Q: The target is a transcriptional regulator from Bradyrhizobium: MAADDPDFASWLPVIGKSLAYLCMADAIKHDPDRFKETLPRVDFLEALGLSHEDASKAAGSTPGSVRVLKFNRDKKAKNGKKGSKKARASR

The starting nanobody, numbered sequentially along its chain, is: QVQLVESGGGLVQAGDSLRLSCAASGRTGSLVELGWFRQAPGKERERVASIDGSSGITDYADSVKGRFTISRDNAKRTLYLQMNTLKPEDTAVYYCAATDFFDVEYWGQGTQVTVSS

Folding the sequences together gives this model.
Amino acid sequence: MAADDPDFASWLPVIGKSLAYLCMADAIKHDPDRFKETLPRVDFLEALGLSHEDASKAAGSTPGSVRVLKFNRDKKAKNGKKGSKKARASR
Amino acid sequence: QVQLVESGGGLVQAGDSLRLSCAASGRTGSLVELGWFRQAPGKERERVASIDGSSGITDYADSVKGRFTISRDNAKRTLYLQMNTLKPEDTAVYYCAATDFFDVEYWGQGTQVTVSS
């Protein structure tokens, strides 16, 4: 074992990332429709307390791509509240 | 472990097209980004194109925008680089590369592309 008695604090992020990765894999397995797209994965992981960077990676993406996706979602949601409510009211 | 194997390189003339393939094997489910890099003789390795693991968002070096297209087939676990309108300055060894969730990088052995004028 190559342990040089490392700081326990340095291991906590590794443990957290590993658990987040496993939680994401399990979530996709049991609710594949919800987690088909990237942002629902990121939202789930951020709700667990992961940073933008770690949530993006655990979702199978990159922080840069997720920033683009969030920007587009926020832009569409703003425009969609004004326009697409008219289009989707029957459902 | 992830293994990456490139194919499709060769000697072509300026203006020709060529498609590179990269077969991925092993634990590919942890990959967050895949891409193509190239290294010309006497130059540093440079990024050519990348594709995001789950979202599929792509990015390209300015020198190849509009000429090169990165794509992938998840069922075949294969990454592609379609290279159109090839120029002599595209001559390089092309590498398939990927990064996983833990920031581990994986590299292929490279495939030579030579574009004669």

A: All structures and binding outcomes here are computed predictions, not measurements.

Q: What does Phe101Asn, in the binder's CDR3, do?

A: It is predicted to diminish binding sharply. Phe101 rests against the target's Lys17, Tyr21, Lys57 and Ala58, whereas the variant has no reliable placement. A small polar amide probably cannot replace a ring lying among nonpolar groups.

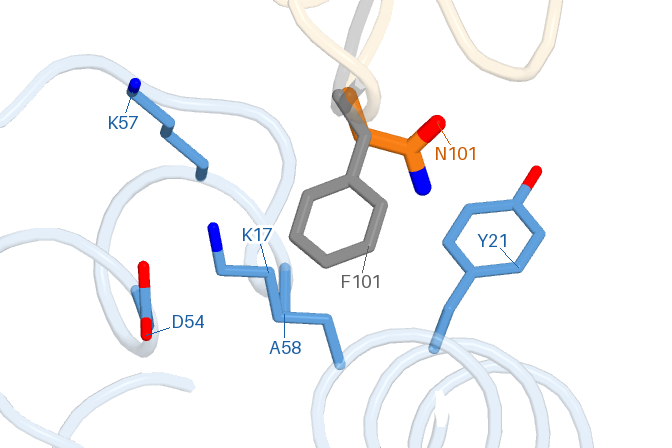
Phe101Asn overlaid on the earlier pose, with the old side chain gray, the new one orange, and target residues including Lys17, Tyr21 and Lys57 blue. In every panel, a dashed line is a polar contact in that particular model; the description keeps to bonds found in a majority of the models.

Q: And Ser55Thr, in CDR2?

A: The calculation disfavors it. Ser55 hydrogen-bonds through its backbone to target Thr38, and with threonine the binding geometry becomes uncertain. The added methyl branch may crowd the loop or shift that backbone.

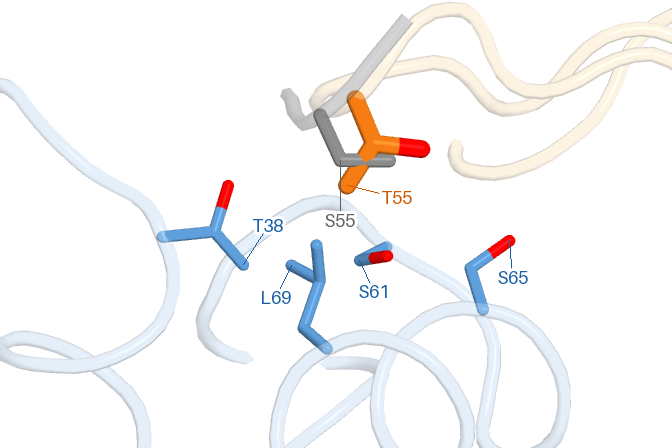
Ser55Thr beside target Thr38, Ser61, Ser65 and Leu69.

Q: What about pairing Gly29Lys with Val32Ala in CDR1?

A: This variant is strongly disfavored. Gly29 only grazes target Tyr21, while Val32 sits against target Lys57, Gly60 and Ser61. No convincing complex emerges after the swaps. Lost packing or reduced loop flexibility could be responsible, but their effects cannot be separated.

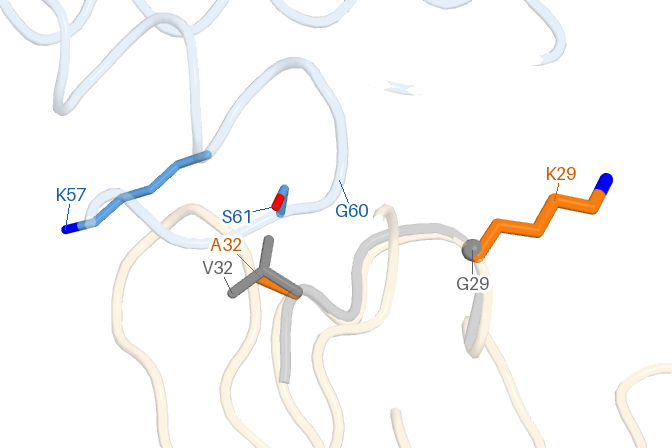
The Gly29Lys and Val32Ala variant overlaid on the earlier pose, with target Lys57, Gly60 and Ser61.

Q: How does Val32Ser fare alone?

A: It is predicted to diminish binding. Valine's fit against target Lys57, Gly60 and Ser61 gives way to an uncertain arrangement. Serine is smaller and polar, so this spot seems to need some nonpolar bulk.

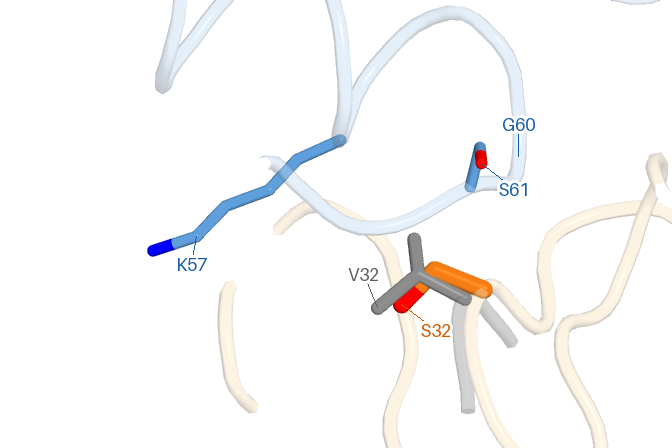
Val32Ser with target Lys57, Gly60 and Ser61.

Q: What happens with Phe101Tyr in CDR3?

A: The calculation heavily disfavors it. Tyrosine keeps the ring that lay against target Lys17, Tyr21, Lys57 and Ala58, yet the binder can no longer be placed with confidence. The extra hydroxyl may lack room, or be buried without a partner.

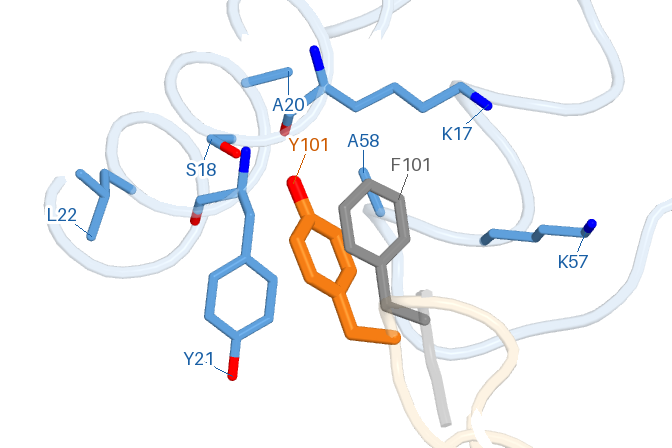
Phe101Tyr overlaid on the earlier pose, among target residues including Lys17, Tyr21, Lys57 and Ala58.

Q: And Ser54Asp, in CDR2?

A: It is expected to diminish binding greatly. Ser54 hydrogen-bonds to target Thr38 and the backbone of target Ala59 and Gly60, while the variant yields no dependable structure. Aspartate cannot donate a hydrogen bond as a hydroxyl does, and its charge may sit poorly near backbone carbonyls.

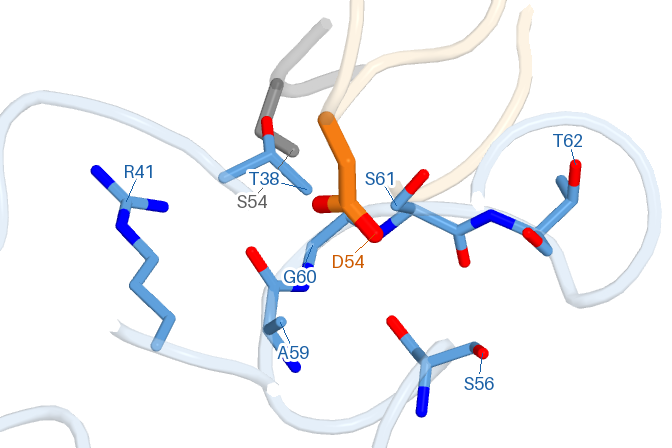
Ser54Asp overlaid on the earlier pose, near target Thr38, Arg41, Ala59 and Gly60.

Q: What about Gly53Met together with Ser54Ala, in the same loop?

A: The pair is strongly disfavored by the calculation. Gly53 originally brushes target Gly60, next to the hydrogen bonds of Ser54, and the variant's contacts are unresolved. Methionine adds bulk and alanine removes a hydroxyl, so either could be at fault.

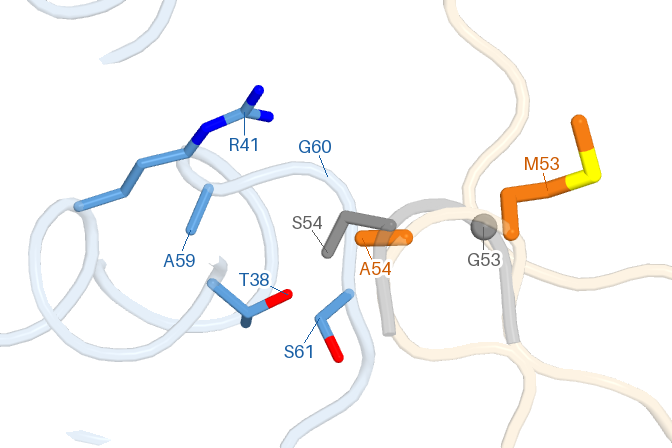
Gly53Met and Ser54Ala near target Thr38, Ala59 and Gly60.

Q: How does Ser30Gln, in CDR1, compare?

A: Predicted binding is essentially unchanged. Both side chains lean on target Tyr21, suggesting that this position tolerates a longer polar residue without profiting from it. The starting sequence remains the working design.

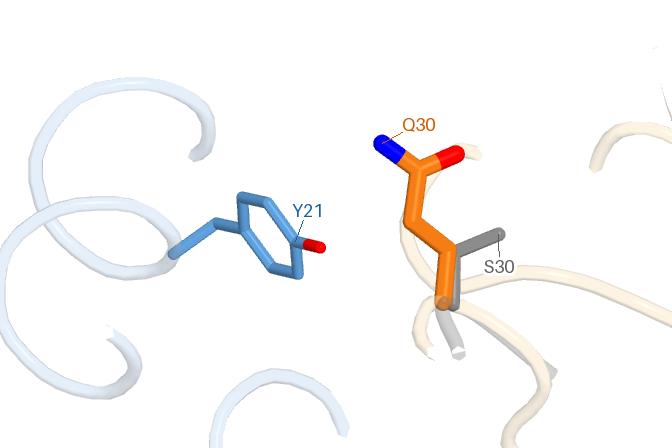
Ser30Gln beside target Tyr21.

Q: What does Phe102Met do in CDR3?

A: It is predicted to boost binding, and it enters the working design. Phenylalanine only skims target Ser18, whereas methionine settles against Val14 and Lys17 on that helix. Its flexible nonpolar chain probably reaches a surface the rigid ring misses. The gain comes although binder Ser30 loses contact with target Tyr21, and binder Phe101 with target Ala58.

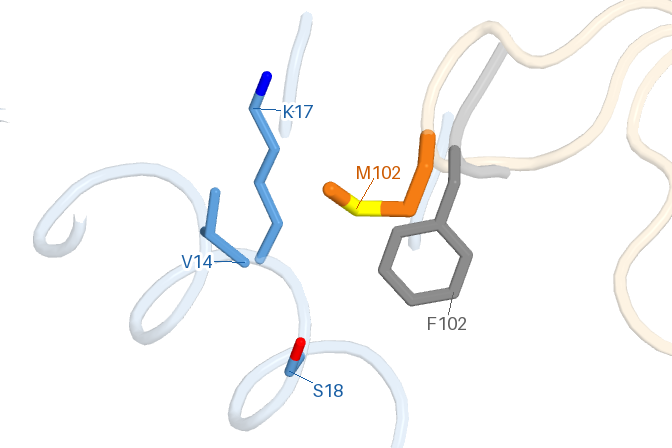
Phe102Met with target Val14, Lys17 and Ser18.

Q: And Val32Ile, in CDR1?

A: The calculation strongly favors it, so it joins Met102 in the working design. Isoleucine keeps valine's contacts with target Lys57, Gly60 and Ser61 and adds Thr62, plausibly filling spare room with its extra carbon. Binder Ser30 regains target Tyr21. Binder Ser54 now nestles against target Thr38, but gives up hydrogen bonds to the backbone of Ala59 and Gly60, keeping its backbone-to-backbone bond with the latter.

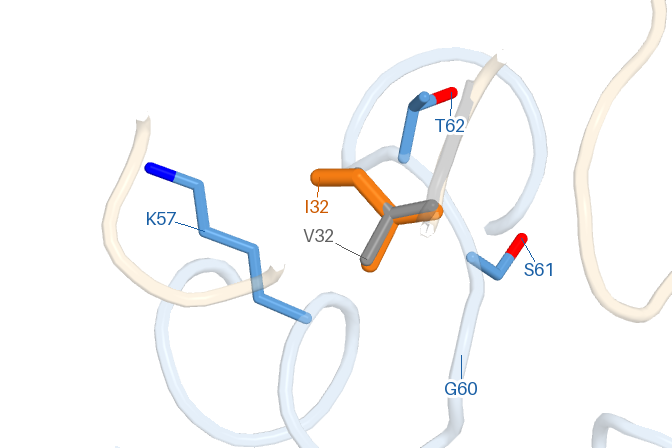
Val32Ile with target Lys57, Gly60, Ser61 and Thr62.

Q: What about Ser55Thr in CDR2 with Asp103Tyr in CDR3?

A: Together they are predicted to diminish binding severely, and no trustworthy complex results. Tyrosine cannot form the salt bridge that Asp103 makes with target Lys57, and threonine may disturb the backbone bond to target Thr38. Ser55Thr is already disfavored alone, so the cost of Asp103Tyr itself is unclear.

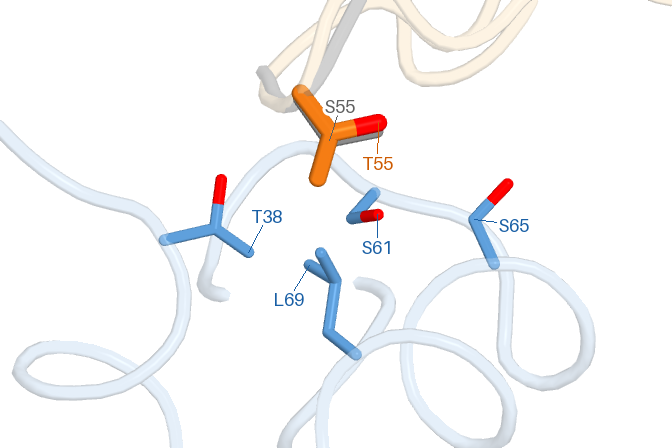
Ser55Thr overlaid on the earlier pose, with target Thr38, Ser61, Ser65 and Leu69.

Q: How about Ser54Asn in CDR2 with Val104Arg in CDR3?

A: This variant is favored by the calculation, and both swaps pass into the working design. Asn54 keeps serine's hydrogen bonds to target Thr38 and Gly60 and adds one to target Arg41, while the backbone of binder Ser55 gains one to target Ser61. Neither valine nor arginine at 104 touches the target steadily. The amide, which can both donate and accept, is the likelier contributor, but no variant isolates it.

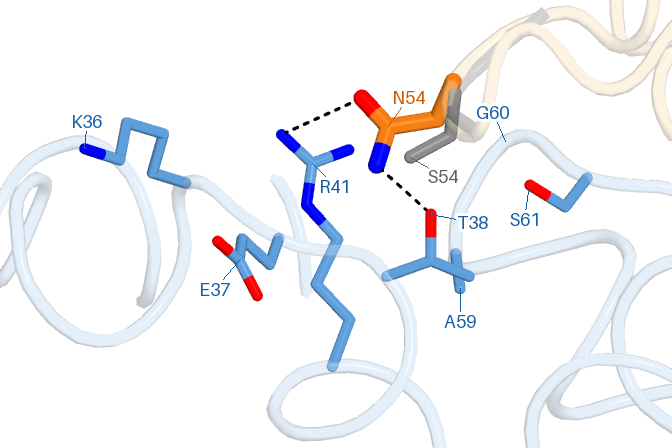
Ser54Asn among target residues including Thr38, Arg41, Gly60 and Ser61.

Q: What follows from Asn54Asp combined with Met102Phe?

A: They are predicted to diminish binding steeply. The working design's Asn54 bonds to target Thr38, Arg41 and Gly60, and its Met102 meets target Val14 and Lys17, but the variant's position is uncertain. Restoring phenylalanine undoes an earlier gain, and aspartate again lacks a side-chain donor. Both may contribute, even with the target's positive Arg41 nearby.

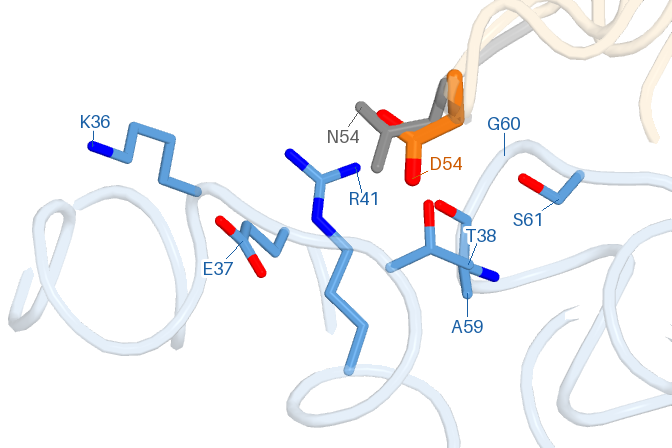
Asn54Asp overlaid on the earlier pose, near target Thr38, Arg41 and Gly60.

Q: And Ile32Leu, in CDR1?

A: It is heavily disfavored. Leucine retains contact with target Lys57 and Gly60 but loses Ser61 and Thr62. Since the two side chains are the same size, shape seems decisive: branching next to the backbone, as in valine and isoleucine, appears to suit this target loop.

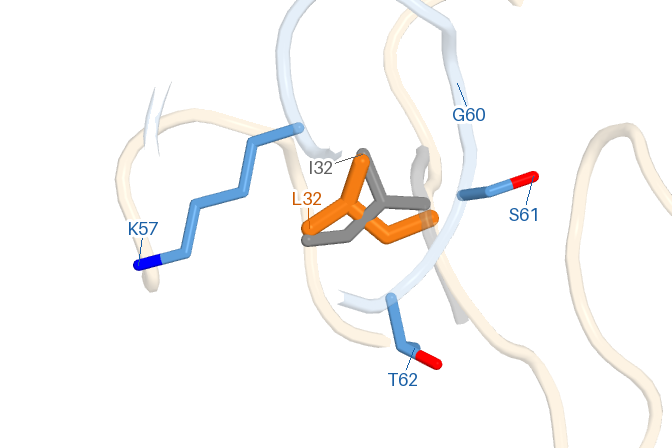
Ile32Leu with target Lys57, Gly60, Ser61 and Thr62.

Q: What does Ser55Ala do in CDR2?

A: Computed binding stays about level, and the working design keeps serine. Alanine makes the same backbone hydrogen bonds to target Thr38 and Ser61. The hydroxyl thus looks dispensable, which suggests that threonine's difficulty is its branched bulk.

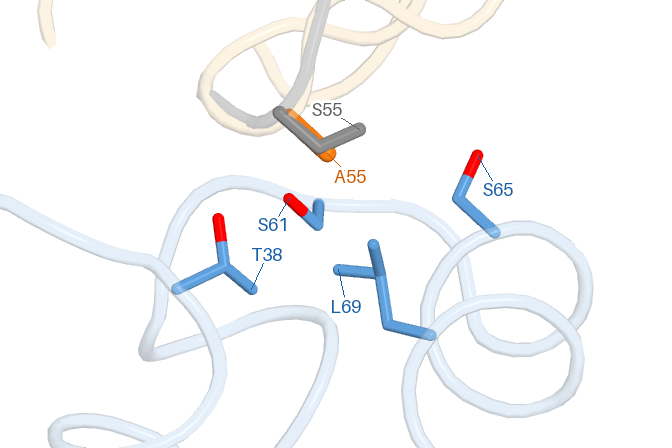
Ser55Ala beside target Thr38, Ser61, Ser65 and Leu69.

Q: And Asp52Phe, also in CDR2?

A: It is predicted to diminish binding greatly. Asp52 hydrogen-bonds to target Ser61, Thr62 and Ser65, as well as the backbone of Thr62, while the variant finds no credible placement. A bulky nonpolar ring presumably leaves those donors unsatisfied and may not fit among them.

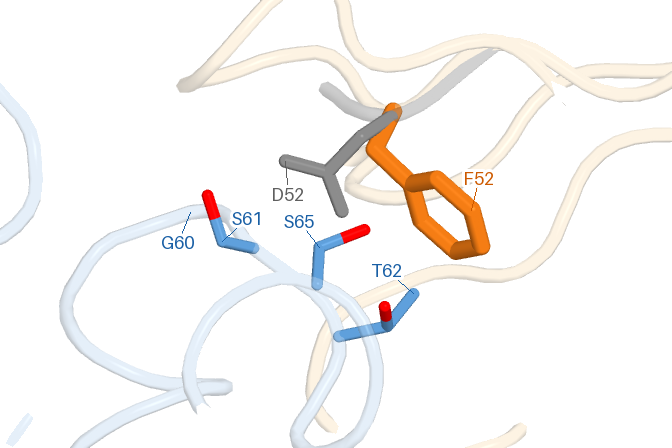
Asp52Phe overlaid on the earlier pose, with target Gly60, Ser61, Thr62 and Ser65.

Q: Which design comes out best overall?

A: The one carrying Val32Ile, Ser54Asn, Phe102Met and Val104Arg. It is strongly favored over the start, and its interface is predicted with confidence.

Its sequence is: QVQLVESGGGLVQAGDSLRLSCAASGRTGSLIELGWFRQAPGKERERVASIDGNSGITDYADSVKGRFTISRDNAKRTLYLQMNTLKPEDTAVYYCAATDFMDREYWGQGTQVTVSS

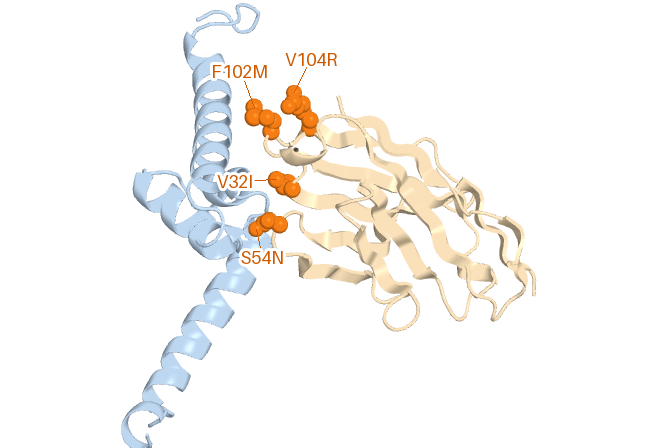
The whole final complex, with the target pale blue, the binder pale orange and the side chains that differ from the start as orange spheres.

Q: What does this target want from a binder?

A: The predictions favor a close fit around the target's loop from Gly60 to Thr62. Binder Ile32 supplies nonpolar bulk branched near the backbone, with Glu33 alongside, and Asp52 accepts hydrogen bonds from the loop and the adjoining helix. Position 54 suits a neutral polar side chain, with asparagine reaching target Thr38 and Arg41. Position 55 works through its backbone and suits a small residue, serine or alanine.

On the target's helices, the predictions favor nonpolar contacts: binder Phe101 against Lys17, Tyr21 and Lys57, and flexible binder Met102 against Val14 and Lys17. Binder Ile57 covers target Ser65, Val68 and Leu69, and binder Asp103 pairs with target Lys57, though neither is varied alone.

The calculation argues against asparagine or tyrosine at binder position 101, serine or leucine at 32, phenylalanine at 52, aspartate at 54 and threonine at 55. Even one added hydroxyl or one shifted methyl group can sharply diminish predicted binding.